# Editing an antibody against a DUF1918 protein

The target is a DUF1918 domain-containing protein from Actinomycetes.

Target sequence: MNAHRGDEILLQPPGAGHPVRDGEVIGVDDPDGFPPYLVRWSDGRTTLLYPGPDAQVKHLHGCGSPPDPTQD

Starting antibody Fv, numbered sequentially along each chain: VH: QVQLQQPGAELVKPGASVRLSCKASGYTFIHIDIYWVRQRPGQGLQSIGGIDPKSGKTNFNERFKTKATLTVDKSSSIAYLQLNSLTSEDSAVYYCTRLIKILKIKLFDYWGQGTLVTVSA VL: DIQMTQTTSSLSASLGDRVTISCRASQDISNNLNWYQQKPDGTVKLLIYYADKLHSGVSSRFSGSGSGTDYSLTIKNLEQEDIATYFCQQGDSLPFTFGGGTKLEIK

The predicted pose of the binder on its target:
Amino acid sequence: MNAHRGDEILLQPPGAGHPVRDGEVIGVDDPDGFPPYLVRWSDGRTTLLYPGPDAQVKHLHGCGSPPDPTQD
Amino acid sequence: QVQLQQPGAELVKPGASVRLSCKASGYTFIHIDIYWVRQRPGQGLQSIGGIDPKSGKTNFNERFKTKATLTVDKSSSIAYLQLNSLTSEDSAVYYCTRLIKILKIKLFDYWGQGTLVTVSA
Amino acid sequence: DIQMTQTTSSLSASLGDRVTISCRASQDISNNLNWYQQKPDGTVKLLIYYADKLHSGVSSRFSGSGSGTDYSLTIKNLEQEDIATYFCQQGDSLPFTFGGGTKLEIK
Repeated sequence: MNAHRGDEILLQPPGAGHPVRDGEVIGVDDPDGFPPYLVRWSDGRTTLLYPGPDAQVKHLHGCGSPPDPTQD
Repeated sequence: QVQLQQPGAELVKPGASVRLSCKASGYTFIHIDIYWVRQRPGQGLQSIGGIDPKSGKTNFNERFKTKATLTVDKSSSIAYLQLNSLTSEDSAVYYCTRLIKILKIKLFDYWGQGTLVTVSA
Repeated sequence: DIQMTQTTSSLSASLGDRVTISCRASQDISNNLNWYQQKPDGTVKLLIYYADKLHSGVSSRFSGSGSGTDYSLTIKNLEQEDIATYFCQQGDSLPFTFGGGTKLEIK
């Protein structure tokens, strides 16, 4: 899997037809977009993610980078 | 299920060298830096240094720069810490761990069980 | 090097208690402060990262707080499994450095 800031992550449980969870990649260290990622989920939580087989990436037409949650 | 597998113990003589292994599984080895941390008996934790398994680039805590050498074997997913010219001061538990670094966040998210190195005549 | 200080080296508490473990950095580390649990068998696990973020799979009985140079780890509703040594660590500057640890015992 590879993803960059602005891409969408979808987590789908086995057997379900719909994503259980969706989020936006707001950070990635690797220039080629290899995991791990920092993800802001639609419920407002931010977590570190090393994606398993239930994760999908949607490369979106983003116009800008998401806010950096580590800026204080 | 991430694993960093380390041998439990190494018994070595003063003046010798030892090479400690850390076998990674459950993730893609080249994605995440491997870091090494020492704990002497009854003491806290000290960073030794880390290696980027993709490039082989290393960084060291200055006090370990001549004592330690870090390498990887990409094909086997093994990181190595070599310790040279061992003395009793080198008797410790040596952990390998994963360094996660994203934006300003830097942390050790998973640790091996540690290898107890005993330097004894 | 950034020195990390945990002034309490040992702490004794009862089951069900709430305890707070303090950590101080020798300079501002901009919330780059992590907490680790080391069990008596030597097993080390990440608990809290970036001052107050709970690591995946860690009990919500653990929480972190602080900023600048002063940070703390709070454990509520103490359980027998919480017997461990707790270390803070700064991720702001190389070399990464650890506090001396706080050993938690159940009386």

All structures and binding effects here are predicted by computation, not measured in a laboratory.

## 1. Heavy-chain H31M

Heavy-chain His31, in CDR-H1, lies against target Phe34 and hydrogen-bonds to target Tyr50. What does methionine do here?

Prediction: The edit is expected to hurt, and the starting sequence remains the working design. The variant has no reliable docked position. Methionine probably cannot replace the ring's shape and hydrogen bond.

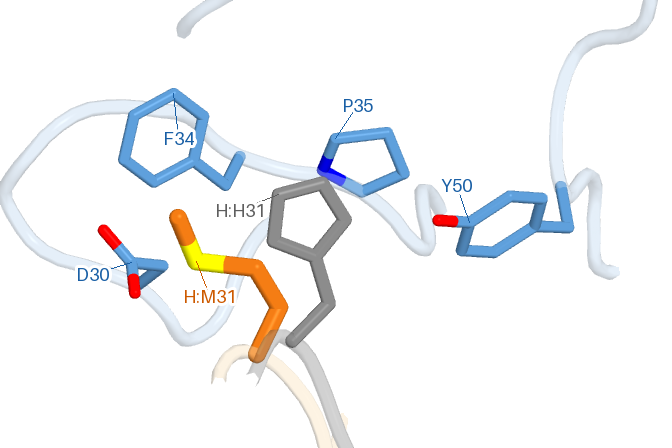
Heavy-chain H31M is overlaid on the earlier pose near target Phe34 and Tyr50, with the old side chain gray, the new one orange and target residues blue. Throughout, dashed lines are the polar contacts of just the one model drawn; some don't hold up in repeat predictions, and the text doesn't count them.

## 2. Heavy-chain H31I

How does isoleucine compare with heavy-chain His31 beside target Phe34 and Tyr50?

Prediction: It scores below the working design and is dropped. Placement is again uncertain. Isoleucine's side chain cannot hydrogen-bond, so oily bulk alone seems insufficient.

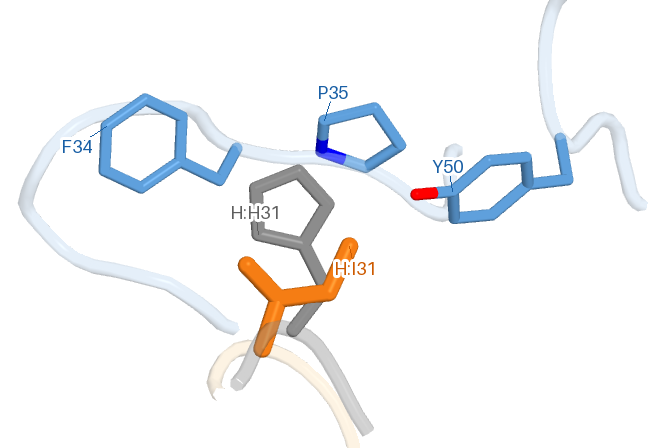
Heavy-chain H31I is overlaid on the earlier pose near target Phe34, Pro35 and Tyr50.

## 3. Heavy-chain I105N

Heavy-chain Ile105, in CDR-H3, touches target Leu38 and Thr70. What follows from making it asparagine?

Prediction: Binding is expected to suffer, so isoleucine stays. No dependable pose emerges. A polar amide is likely a poor partner for the hydrocarbon side chain of target Leu38.

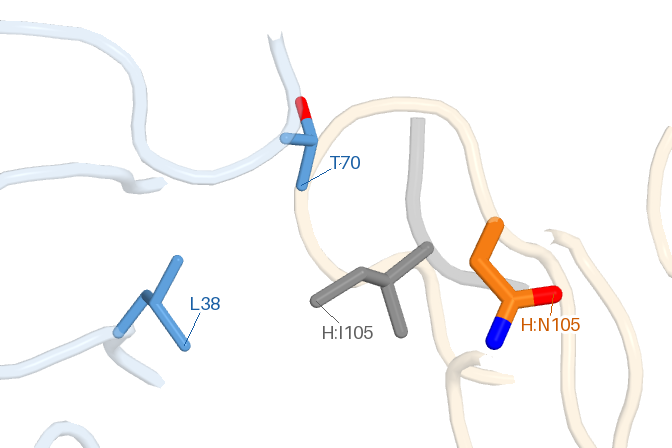
Heavy-chain I105N is overlaid on the earlier pose near target Leu38 and Thr70.

## 4. Heavy-chain I102N

Heavy-chain Ile102, also in CDR-H3, rests on target Gly27, Pro36, Tyr37 and Leu38. How does asparagine fare there?

Prediction: The variant scores below the working design and is set aside. Its position on the target is unresolved. This largely nonpolar patch probably offers an amide little in return for shedding its water.

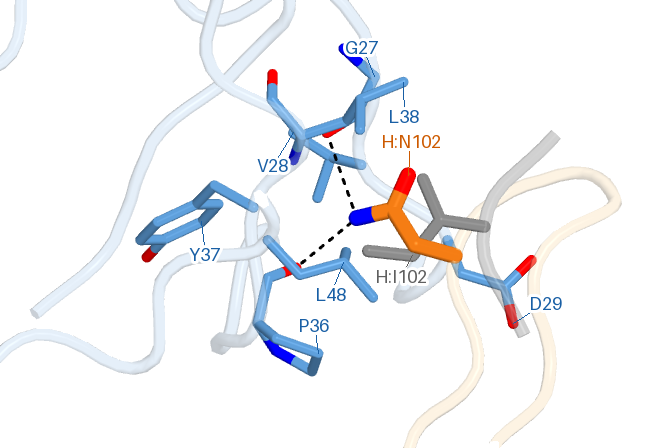
Heavy-chain I102N is shown with target residues including Gly27, Pro36, Tyr37 and Leu38.

## 5. Heavy-chain K54R

Heavy-chain Lys54, in CDR-H2, forms salt bridges with target Asp30 and Asp32. What changes with arginine?

Prediction: The two score about level, and lysine is retained. Arginine pairs with target Asp30 and leans on Phe34, but loses the bridge to Asp32. With the positive charge preserved, the new packing may offset that loss.

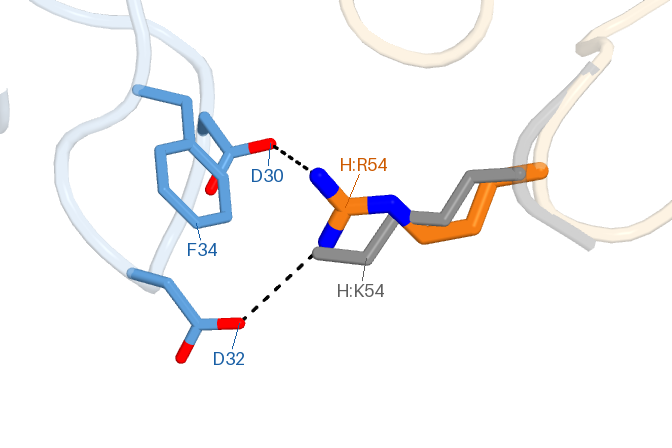
Heavy-chain K54R is shown with target Asp30, Asp32 and Phe34.

## 6. Light-chain Y50R

Light-chain Tyr50, in CDR-L2, touches target Thr70 and hydrogen-bonds to its backbone. What is the effect of arginine here?

Prediction: The edit is expected to help, and this variant becomes the working design. Arginine makes no lasting target contact. Elsewhere, heavy-chain His31 gains packing on target Tyr50 and heavy-chain Ile102 reaches target Val28, while light-chain Tyr49 leaves target Leu48. The benefit may come from these adjustments or from added positive charge facing an acidic target, but the contacts do not settle it.

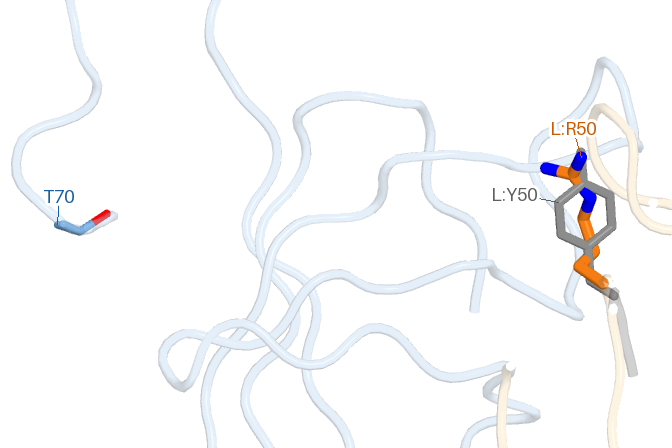
Light-chain Y50R is shown with target Thr70.

## 7. Light-chain S56N

Light-chain Ser56, in CDR-L2, only grazes target Thr47. Does asparagine make a difference?

Prediction: Binding is expected to stay much the same, so serine remains. Asparagine finds no consistent partner on the target. Exchanging small polar residues at the rim probably changes little.

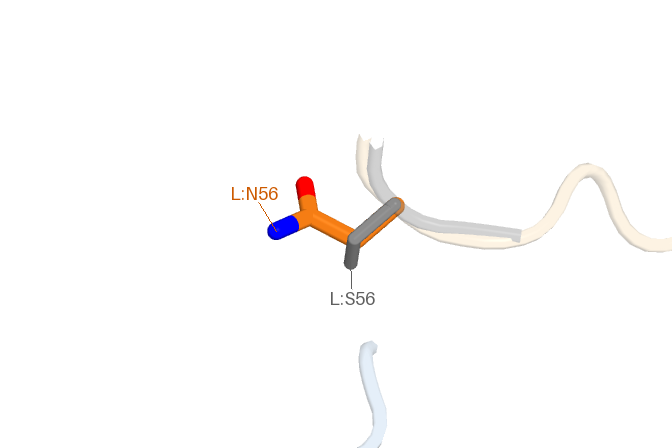
Light-chain S56N is shown with the old binder overlaid on the new pose and no target residue near enough to draw.

## 8. Heavy-chain L107I

Heavy-chain Leu107, in CDR-H3, sits against target Leu48. How does its isomer isoleucine compare?

Prediction: It scores below the working design and is not kept. Isoleucine still meets target Leu48, but its neighbours adjust: heavy-chain Ile105 also reaches that leucine, and heavy-chain Ile102 trades target Val28 for Leu38. Branching nearer the backbone may alter how the loop sits.

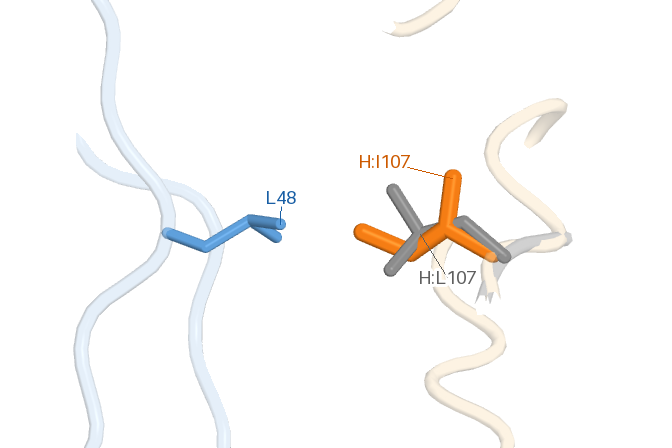
Heavy-chain L107I is shown with target Leu48.

## 9. Heavy-chain H31I

With light-chain Y50R present, heavy-chain His31 touches target Phe34, Pro35 and Tyr50 and hydrogen-bonds to the tyrosine. What does isoleucine do in this setting?

Prediction: The edit is expected to hurt badly, and histidine stays. The complex has no trustworthy arrangement. As before, losing the flat, polar ring is the likely cause.

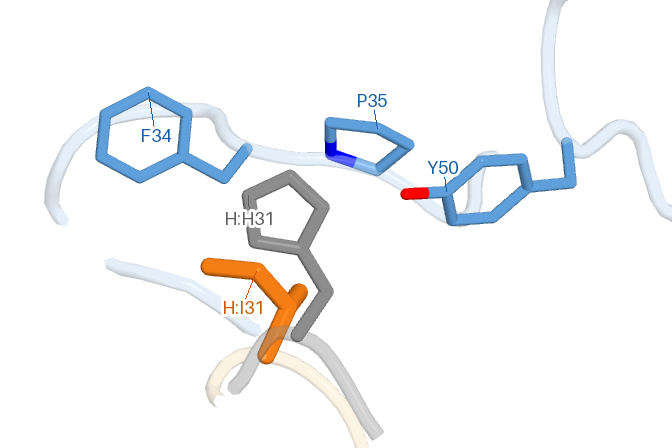
Heavy-chain H31I is overlaid on the working design's pose near target Phe34, Pro35 and Tyr50.

## 10. Light-chain S56L

What happens when light-chain Ser56, with its faint contact to target Thr47, becomes leucine?

Prediction: This variant scores below the working design and is discarded. Leucine gains no stable contact, and heavy-chain His31 loses its packing on target Tyr50. Since asparagine is tolerated, the cost may lie in leaving a greasy side chain without a partner.

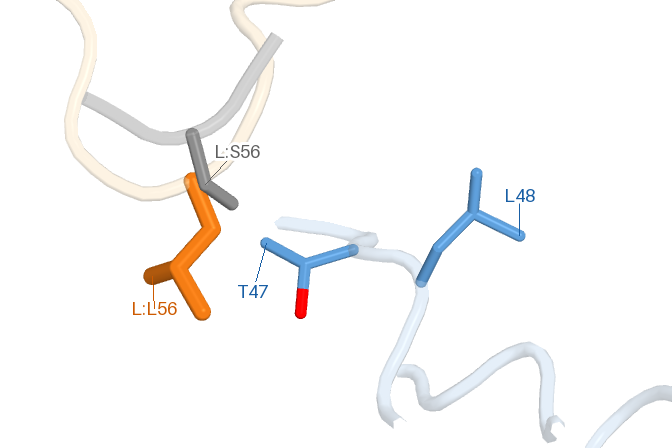
Light-chain S56L is shown with target Thr47 and Leu48.

## 11. Heavy-chain H31W

How does tryptophan fare in place of heavy-chain His31, among target Phe34, Pro35 and Tyr50?

Prediction: It scores far below the working design, which is unchanged. No convincing pose is found. Tryptophan is aromatic and can donate a hydrogen bond, so histidine's smaller size and exact geometry probably matter too.

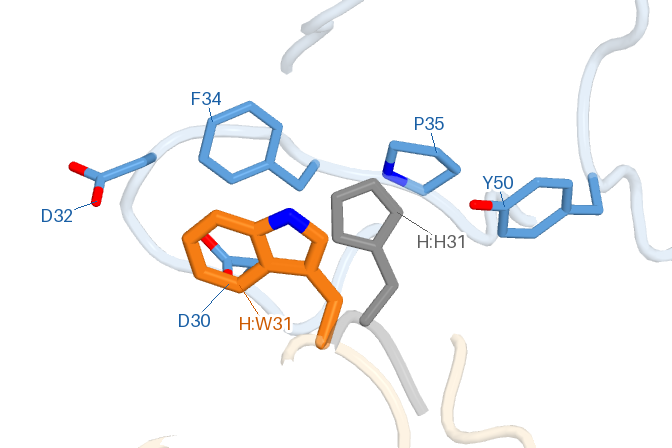
Heavy-chain H31W is overlaid on the earlier pose near target Asp30, Asp32, Phe34, Pro35 and Tyr50.

## 12. Heavy-chain L107M

What does methionine do to the contact between heavy-chain Leu107 and target Leu48?

Prediction: It is expected to hurt greatly, so leucine is kept. Methionine only brushes target Leu48, and heavy-chain His31 stops packing on target Tyr50, although heavy-chain Lys54 gains a salt bridge to target Asp32. Taken with isoleucine, this suggests that the site depends on leucine's shape as well as its hydrophobicity.

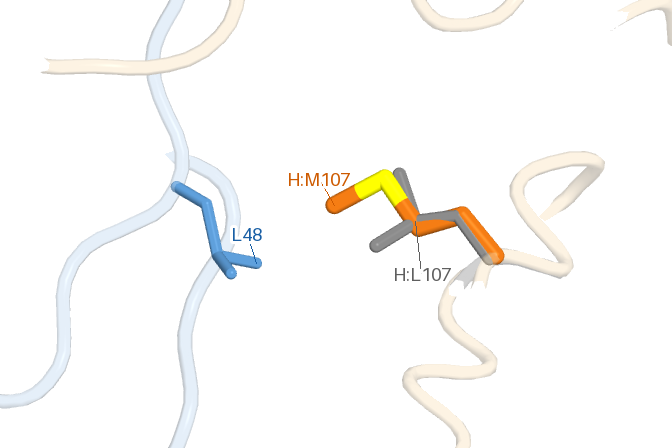
Heavy-chain L107M is shown with target Leu48.

## 13. Heavy-chain I100Y

Heavy-chain Ile100, in CDR-H3, contacts target Pro36 and Leu48. What is the result of putting tyrosine there?

Prediction: The variant scores far below the working design and is rejected. It cannot be placed with confidence. A long, rigid ring may be too bulky for this spot.

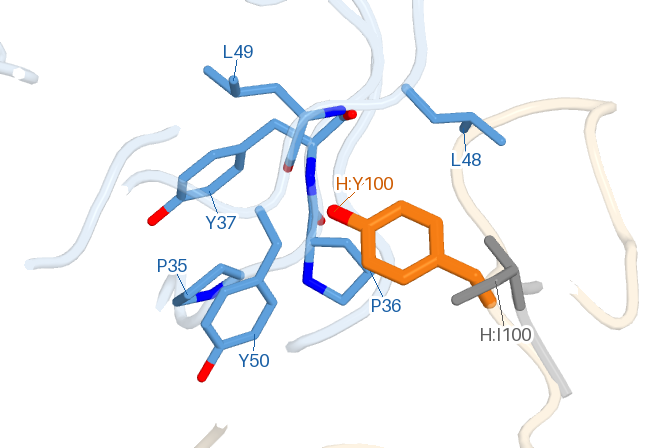
Heavy-chain I100Y is overlaid on the earlier pose near target residues including Pro36, Leu48 and Tyr50.

## 14. Heavy-chain I100L

How does leucine compare with heavy-chain Ile100 against target Pro36 and Leu48?

Prediction: It scores above the working design and is carried forward alongside light-chain Y50R. Leucine keeps both contacts and adds target Asp29, and the antibody shifts on the target. Heavy-chain His31 now hydrogen-bonds to target Asp30 and touches Asp30 and Pro31, while heavy-chain Tyr27 and Thr28 let go of target Tyr50. Moving the branch outward at the same size seems to allow a more favourable seating.

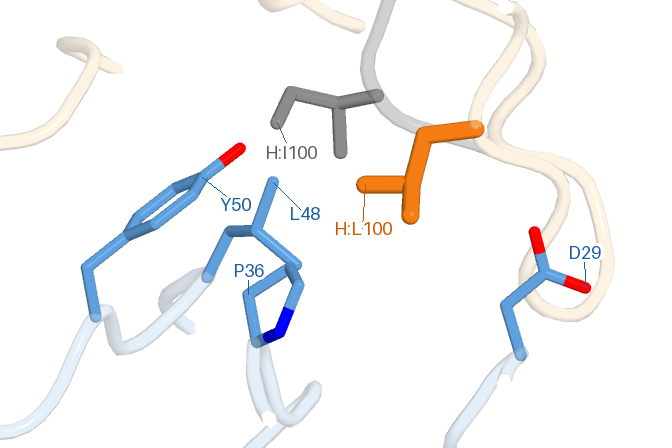
Heavy-chain I100L is shown with target Asp29, Pro36, Leu48 and Tyr50.

## 15. Heavy-chain I32Y

In the shifted pose, heavy-chain Ile32, in CDR-H1, just skims target Asp29. What does tyrosine do here?

Prediction: The edit is expected to help and joins the working design. Tyrosine lies against target Asp29 and Asp30. Its longer reach probably fills space that isoleucine leaves open, and its polar tip may suit this acidic loop.

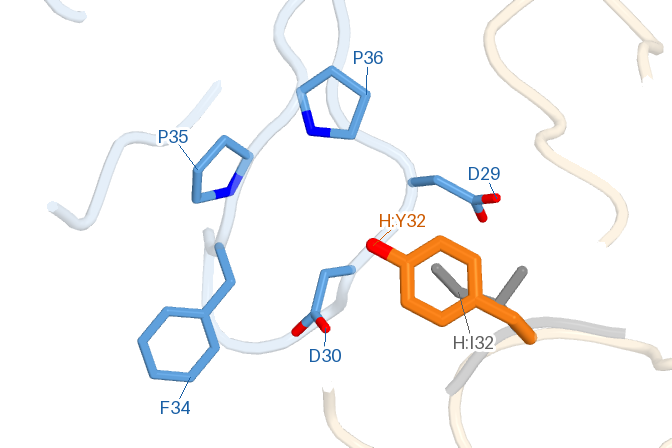
Heavy-chain I32Y is shown with target Asp29, Asp30, Phe34, Pro35 and Pro36.

## 16. Heavy-chain I102W

Heavy-chain Ile102 now covers target Gly27, Val28, Asp29 and Leu38. What follows from exchanging it for tryptophan?

Prediction: The variant scores far below the working design, so isoleucine remains. Its docking is uncertain. The double ring probably cannot lie as close to the target strand. With the asparagine result, this points to a need for a compact nonpolar side chain.

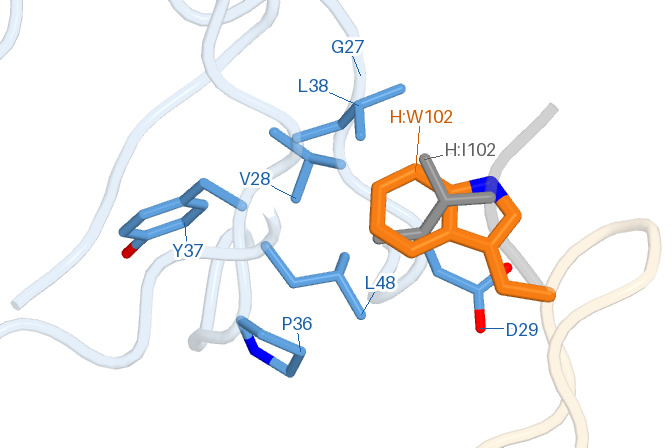
Heavy-chain I102W is shown with target residues including Gly27, Val28, Asp29 and Leu38.

## The final design

The best design combines heavy-chain I32Y+I100L with light-chain Y50R. It scores far above the start in predicted binding, and its interface is modelled with confidence.

Final sequence: VH: QVQLQQPGAELVKPGASVRLSCKASGYTFIHYDIYWVRQRPGQGLQSIGGIDPKSGKTNFNERFKTKATLTVDKSSSIAYLQLNSLTSEDSAVYYCTRLLKILKIKLFDYWGQGTLVTVSA VL: DIQMTQTTSSLSASLGDRVTISCRASQDISNNLNWYQQKPDGTVKLLIYRADKLHSGVSSRFSGSGSGTDYSLTIKNLEQEDIATYFCQQGDSLPFTFGGGTKLEIK

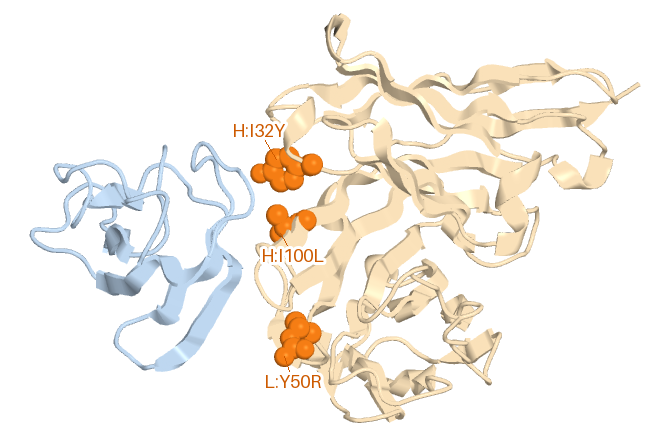
The whole final complex is shown with the target pale blue, the binder pale orange and the side chains that differ from the start as orange spheres.

## What does this target want from a binder?

The predictions favour medium-sized aliphatic side chains in CDR-H3. Heavy-chain Leu100 meets target Asp29, Pro36 and Leu48, heavy-chain Ile102 covers target Gly27 through Asp29, and heavy-chain Ile102, Leu103 and Ile105 gather on target Leu38. Leucine is also preferred at heavy-chain 107, though it is tested only before the pose shifts and is not among the final contacts.

Along the target's acidic loop from Asp29 to Asp32, the predictions favour rings with polar groups: histidine at heavy-chain 31 and tyrosine at heavy-chain 32. The backbone of heavy-chain Lys101 adds a hydrogen bond to target Asp29.

In the final model, target Tyr50 is held by heavy-chain Asp109 and Tyr110 and light-chain His55 and Ser56, while light-chain Tyr49 touches target Leu48 and hydrogen-bonds to its backbone. Of these, only light-chain 56 is varied, and in the earlier pose it does best small and polar. Arginine is favoured over tyrosine at light-chain 50, even without a direct contact.

The predictions argue against large aromatics at heavy-chain 100 and 102, asparagine at heavy-chain 102 and 105, and leucine at light-chain 56. They also disfavour every tested replacement for heavy-chain His31 and Leu107, which suggests that shape matters here even among chemically similar side chains.